# Reviewing a minibinder against NapD

A phenylalanine, the only one in the target, stands out among the mostly aliphatic and polar strand residues of this site. The target is NapD from Flavobacteriaceae, the chaperone of periplasmic nitrate reductase.

Target sequence: MPIISYLAHPQDGKKESLINEISQLSNCEVIPAENKDLLIVVTDTNNKEEDEQLKEKIEALDSLKLLAMVSGFDTPKNN

Starting binder, a helical design of 72 residues: SMAGREFIMLVREYGMPFGASPERVRRVRRLLLRFARRHPQYRRVVERLLSIESPRAVHREVALIVVEYADQ

At the outset, binder helix 4 lies across target I3, L7, I31, L38, I40 and V70, while helix 1 meets target V70, G72 and the phenylalanine, F73. All structures and binding effects here are computed, not measured. Each candidate is compared with its parent, the best design up to that point.

## 1. V28S

Binder V28, in helix 2, has no lasting contact with NapD. Serine is predicted to strengthen binding and is carried forward. It also stays clear of the target, so contacts do not explain the gain.

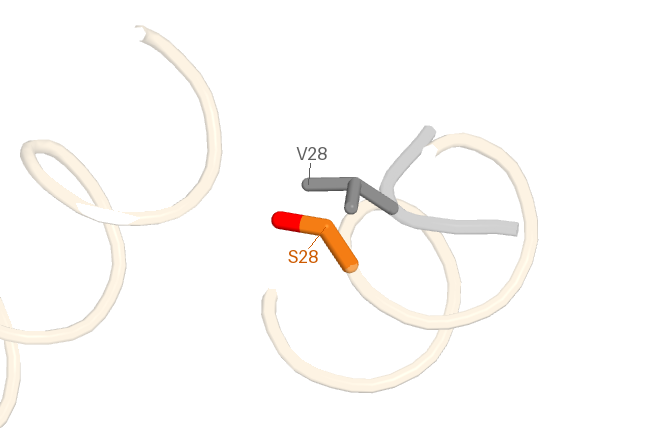
V28S has no target residue near enough to draw; close-ups show the old side chain in gray, the new in orange and target residues in blue. Each close-up shows one of several predicted models, with close polar atoms joined by dashes; a bond that most other predictions lack is treated as absent in the text.

## 2. F18Q

In helix 1, binder F18 only grazes target I4. Glutamine is predicted to be tolerated without benefit, and the parent stands. The new side chain rests against target M1, apparently trading one peripheral contact for another.

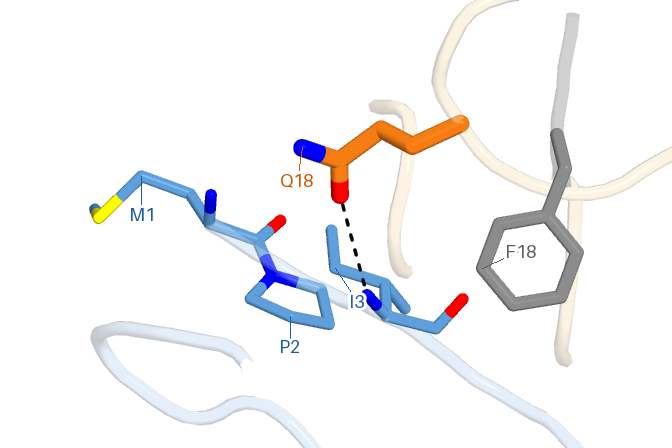
F18Q beside target M1, P2 and I3, with the old binder laid onto the new pose.

## 3. H59N

Binder H59, in helix 4, leans on target I3. Asparagine is predicted to weaken binding and is dropped. It contacts target I3, S5 and F73 and hydrogen bonds to the backbone and side chains of S5 and S71, while binder G15, P17 and P55 gain contacts around target G72 and F73. This richer network leaves the loss unexplained.

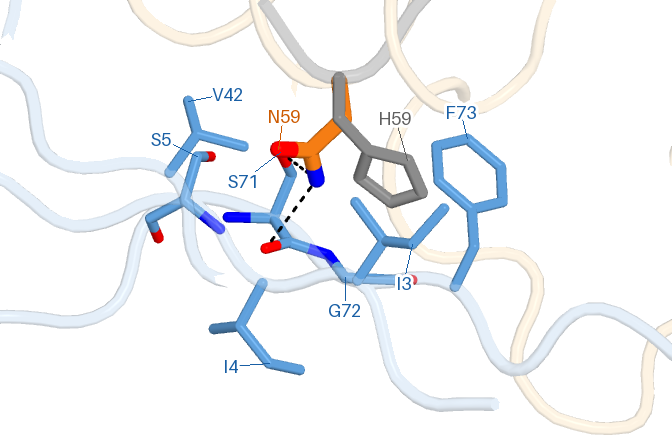
H59N among target I3, S5, S71 and F73.

## 4. F18Y

This substitution adds a hydroxyl to binder F18, the ring that brushes target I4. Predicted binding is about unchanged, so phenylalanine stays. Tyrosine settles against target P2; together with the glutamine result, this suggests a permissive edge position.

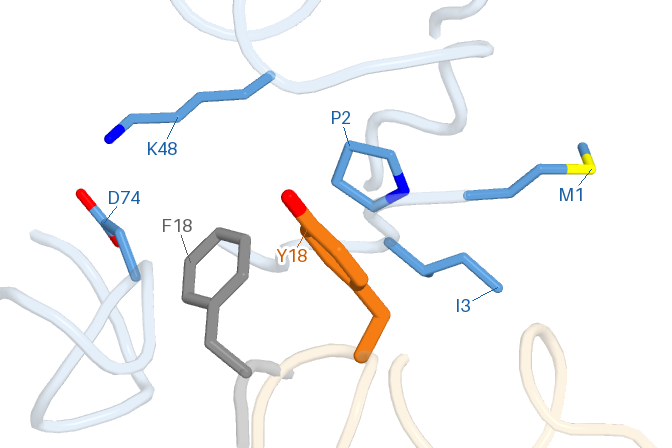
F18Y near target M1, P2 and D74, with the old binder laid onto the new pose.

## 5. R56N

Binder R56, in helix 4, forms a salt bridge with target D44. Asparagine is predicted to be severely damaging and is discarded. The binder can no longer be placed reliably, but a short, neutral amide plausibly lacks the reach and charge to pair with the aspartate.

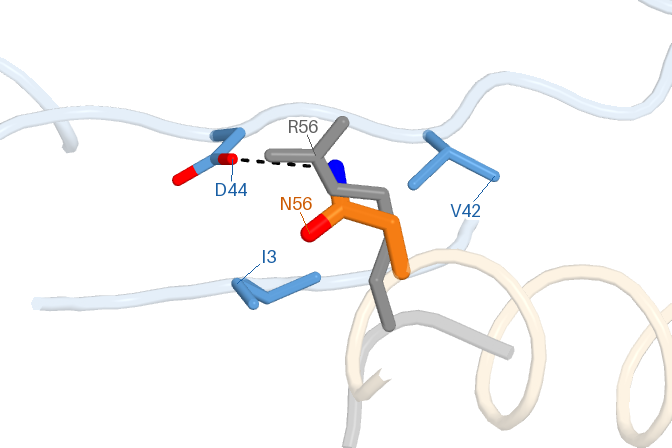
R56N with target I3, V42 and D44.

## 6. H59S

Serine replaces binder H59, whose ring lies against target I3. The substitution is predicted to be advantageous, making this the new parent.

Binder S59 hydrogen bonds to target S5 and S71 through both backbone and hydroxyl, and touches F73. Binder G15 gains a backbone hydrogen bond with target G72, and binder M16 and P17 meet target M69 and F73 respectively, although binder R12 loses its bond to target V70. A smaller residue may let the helix seat closer. Yet asparagine makes similar bonds with the opposite outcome, so these bonds alone cannot account for the gain.

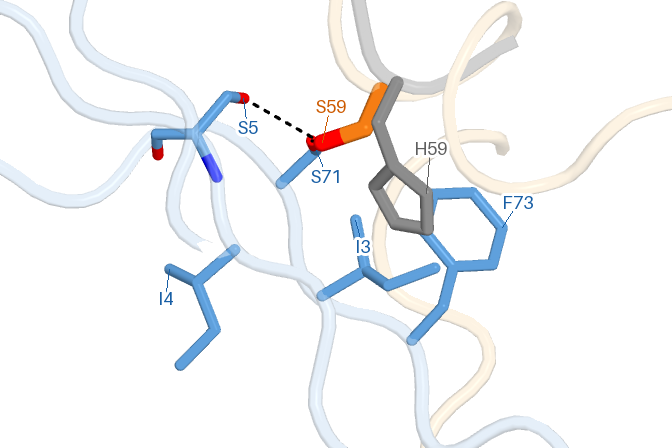
H59S among target I3, S5, S71 and F73.

## 7. P17A and V45A

Binder P17, in helix 1, touches target F73, while binder V45, in helix 3, has no steady partner on NapD. Together the alanines are predicted to strengthen binding, and both are kept.

Neither holds a target contact. Binder R12 regains its bond to the target V70 backbone, and binder R56 and A63 settle against target D44 and V70 respectively. Binder G15, F18 and R56 lose contacts with target G72, D74 and I3, in that order. Removing proline may relax helix 1, but neither substitution is tested alone.

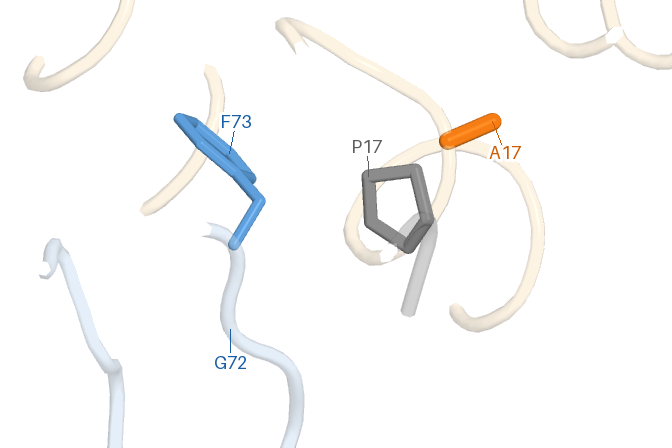
P17A beside target G72 and F73.

## 8. V66M

Binder V66, in helix 4, sits against target V70. Methionine is predicted to weaken binding sharply, so valine remains. It still reaches V70, but binder A63 loses that residue, binder M16 leaves target M69, and the salt bridge from binder R56 to target D44 breaks. The longer chain probably props the helix away from the strands.

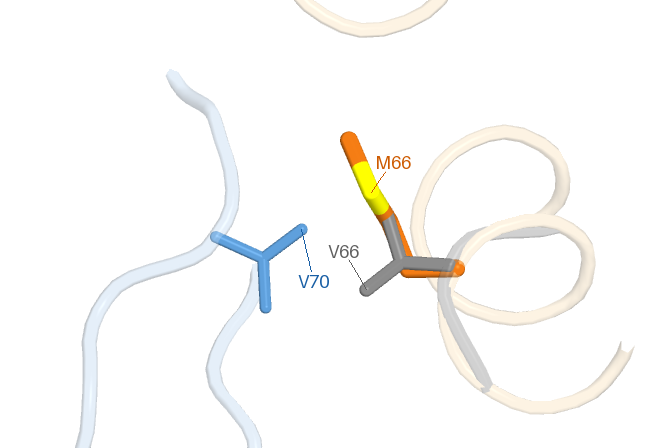
V66M against target V70.

## 9. V25A and S59L

Binder V25, in helix 2, makes no stable target contact, whereas binder S59 hydrogen bonds to target S5. The alanine and leucine pair is predicted to be advantageous and enters the parent.

Binder A25 stays off the interface. Binder L59 nestles among target I3, I4, S71, G72 and F73 while keeping a backbone hydrogen bond to S5. The backbones of binder R12 and M16 now bond to target S71, though M16 gives up its packing there and nearby, and binder R56 regains target I3. Burial of leucine between nonpolar side chains is a likely reason, but its share cannot be separated from that of V25A.

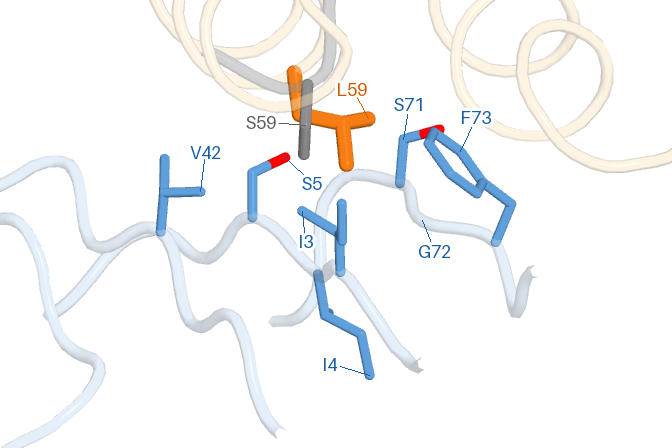
S59L among target I3, I4, S5, S71, G72 and F73.

## 10. G15Q

Binder G15, in helix 1, skims target S71, G72 and F73. A large loss of binding is predicted for glutamine, which is set aside. It touches the same residues just as lightly, but the backbone bonds from binder R12 and M16 to target S71 vanish. Binder R56 leaves target I3 and gains a salt bridge with target E29. Glycine may be what lets helix 1 approach so closely.

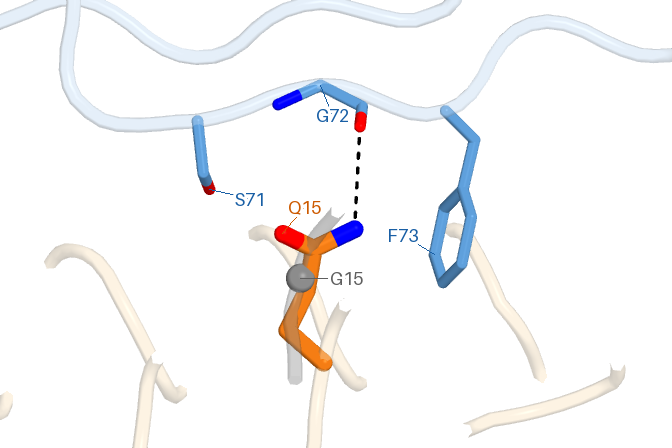
G15Q beside target S71, G72 and F73.

## 11. R60L

Binder R60, in helix 4, lies along target I31 and E29, forming a salt bridge with the latter. Leucine is predicted to weaken binding and is not retained. It contacts target I31 and V42, but this nonpolar packing apparently fails to repay the lost charge pair.

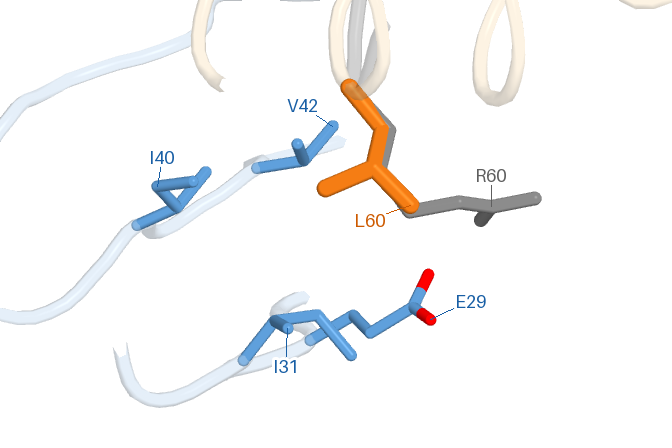
R60L with target E29, I31, I40 and V42.

## 12. G19T and P55L

Binder G19, in helix 1, lightly touches target F73, D74 and T75, and binder P55, in helix 4, rests on F73. The combination is predicted to be very damaging, and neither is kept. Binder T19 merely brushes the ring, L55 contacts target I3 instead, and binder F18 and L59 both lose F73. Binder R56 also loses target I3. Disrupted packing around the phenylalanine is a plausible cause, and either substitution could be responsible.

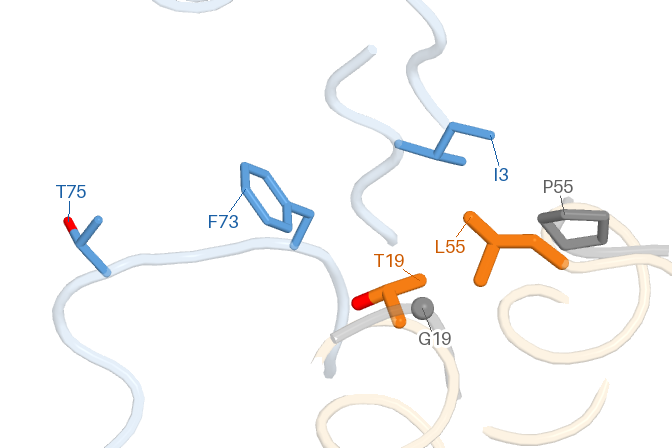
G19T and P55L with target I3, F73 and T75.

## 13. V67W

Binder V67, in helix 4, fits among target L7, K36, L38 and I40. With tryptophan, binding is predicted to weaken greatly, and the parent stands. The indole reaches target H9 but loses I40, while binder L59 slips from target I4. The ring seems too bulky to sit where valine does.

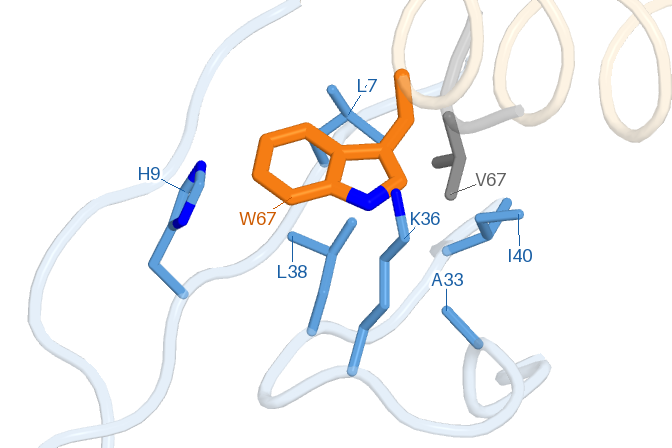
V67W among target L7, H9, K36, L38 and I40.

## 14. R12H

Binder R12, in helix 1, hydrogen bonds to the backbone of target V70 and, through its own backbone, to target S71. Histidine is predicted to be highly damaging and is rejected. It keeps the V70 bond, but backbone bonds from binder positions 12 and 16 to target S71 and from L59 to target S5 disappear. Binder V66 also loses target V70, while M16 repacks along that strand. The shorter side chain may keep its bond only by shifting the binder.

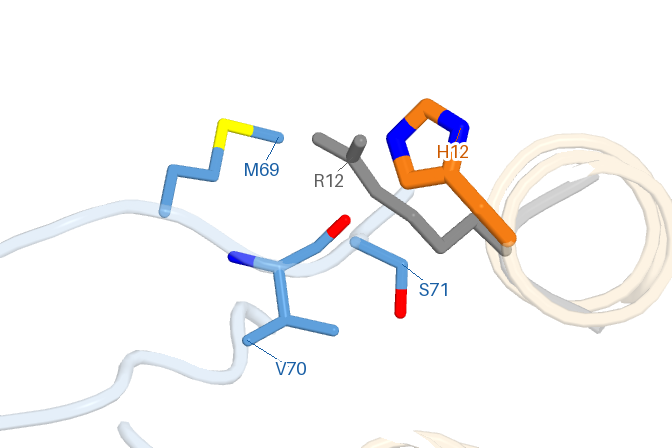
R12H beside target M69, V70 and S71.

## 15. V62R and V66I

In helix 4, binder V62 grazes target V70 and S71, and binder V66 presses on V70. This candidate is predicted to weaken binding drastically and goes no further. It yields no dependable arrangement from which to read contacts. Crowding near target V70 would agree with the V66M result, though the two substitutions cannot be disentangled.

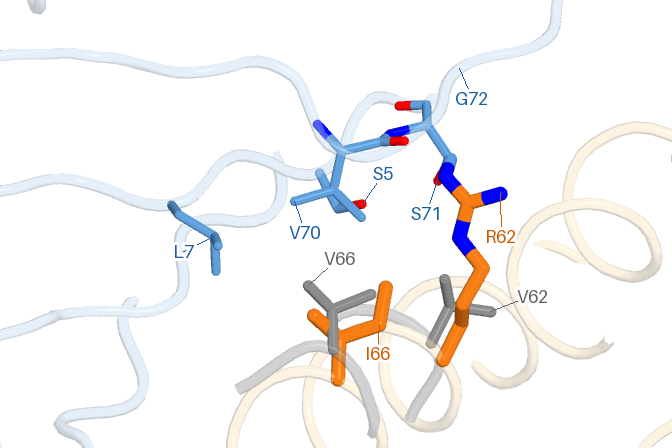
V62R and V66I with target S5, L7, V70 and S71.

## 16. R60H

Histidine replaces binder R60, the partner of target E29 and I31. It is predicted to be damaging, so arginine stays. The ring contacts target I31 and I40. Binder R56 takes up a salt bridge with target E29 but leaves I3, and binder V67 loses target I40. As with leucine, the position seems to miss a long, positive side chain.

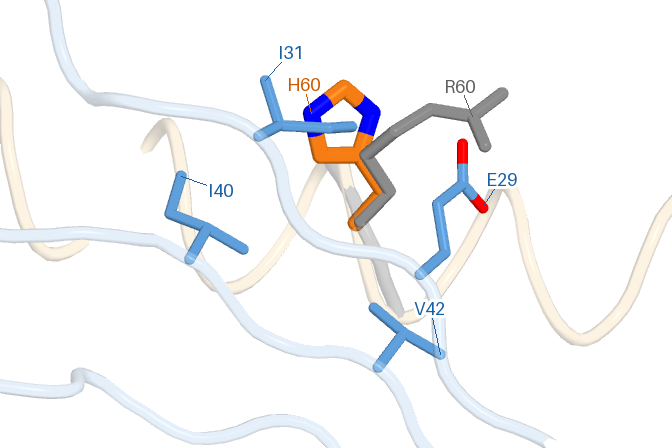
R60H with target E29, I31, I40 and V42.

## 17. G15R and D71Y

Binder G15 lies lightly against target S71, G72 and F73, while binder D71, in a loop, has no persistent target contact. The pair is predicted to weaken binding severely and is dropped. The modelled complex is too uncertain to interpret. Bulk at position 15 is a reasonable suspect given G15Q, but D71Y may contribute.

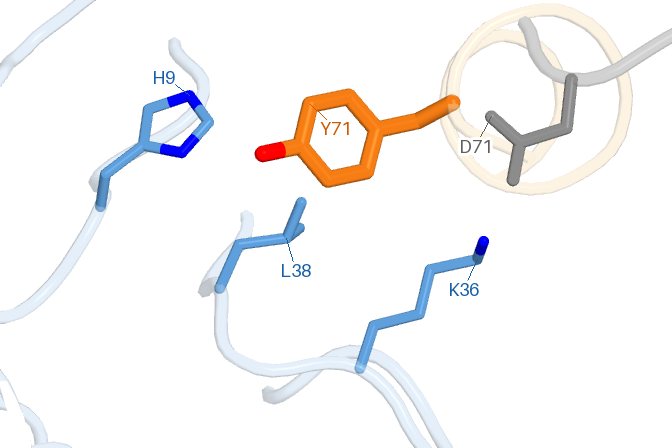
D71Y near target H9, K36 and L38, with the variant laid onto the parent's pose.

## What NapD wants from a binder

The best design is candidate 9, which differs from the start by P17A, V25A, V28S, V45A and H59L. It is predicted to bind far more strongly than the starting binder, with a confidently modelled interface.

Final sequence: SMAGREFIMLVREYGMAFGASPERARRSRRLLLRFARRHPQYRRAVERLLSIESPRAVLREVALIVVEYADQ

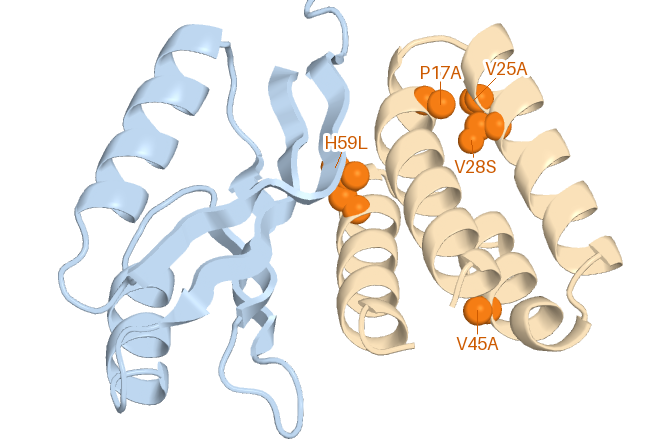
The final complex, with the target pale blue, the binder pale orange and side chains that differ from the start as orange spheres.

The predictions favor a helix with compact nonpolar side chains against the target's strands. Binder A63, L64 and V66 cover target I40 and V70, and binder V67 fits beside target L7 and L38. At binder position 59, serine improves on histidine while asparagine does not, and leucine, tested alongside V25A, gives the best design. Binder L59, P55 and F18 gather around target F73, although position 18 accepts glutamine or tyrosine in an earlier parent.

Arginines are favored around this core: binder R56 pairs with target D44, binder R60 with target E29, and binder R12 with the backbone of target V70. Glycine at binder position 15 appears to let helix 1 bond closely to target S71. The predictions argue against shortening those arginines, adding bulk at binder positions 15, 66 or 67, or loosening the packing around target F73.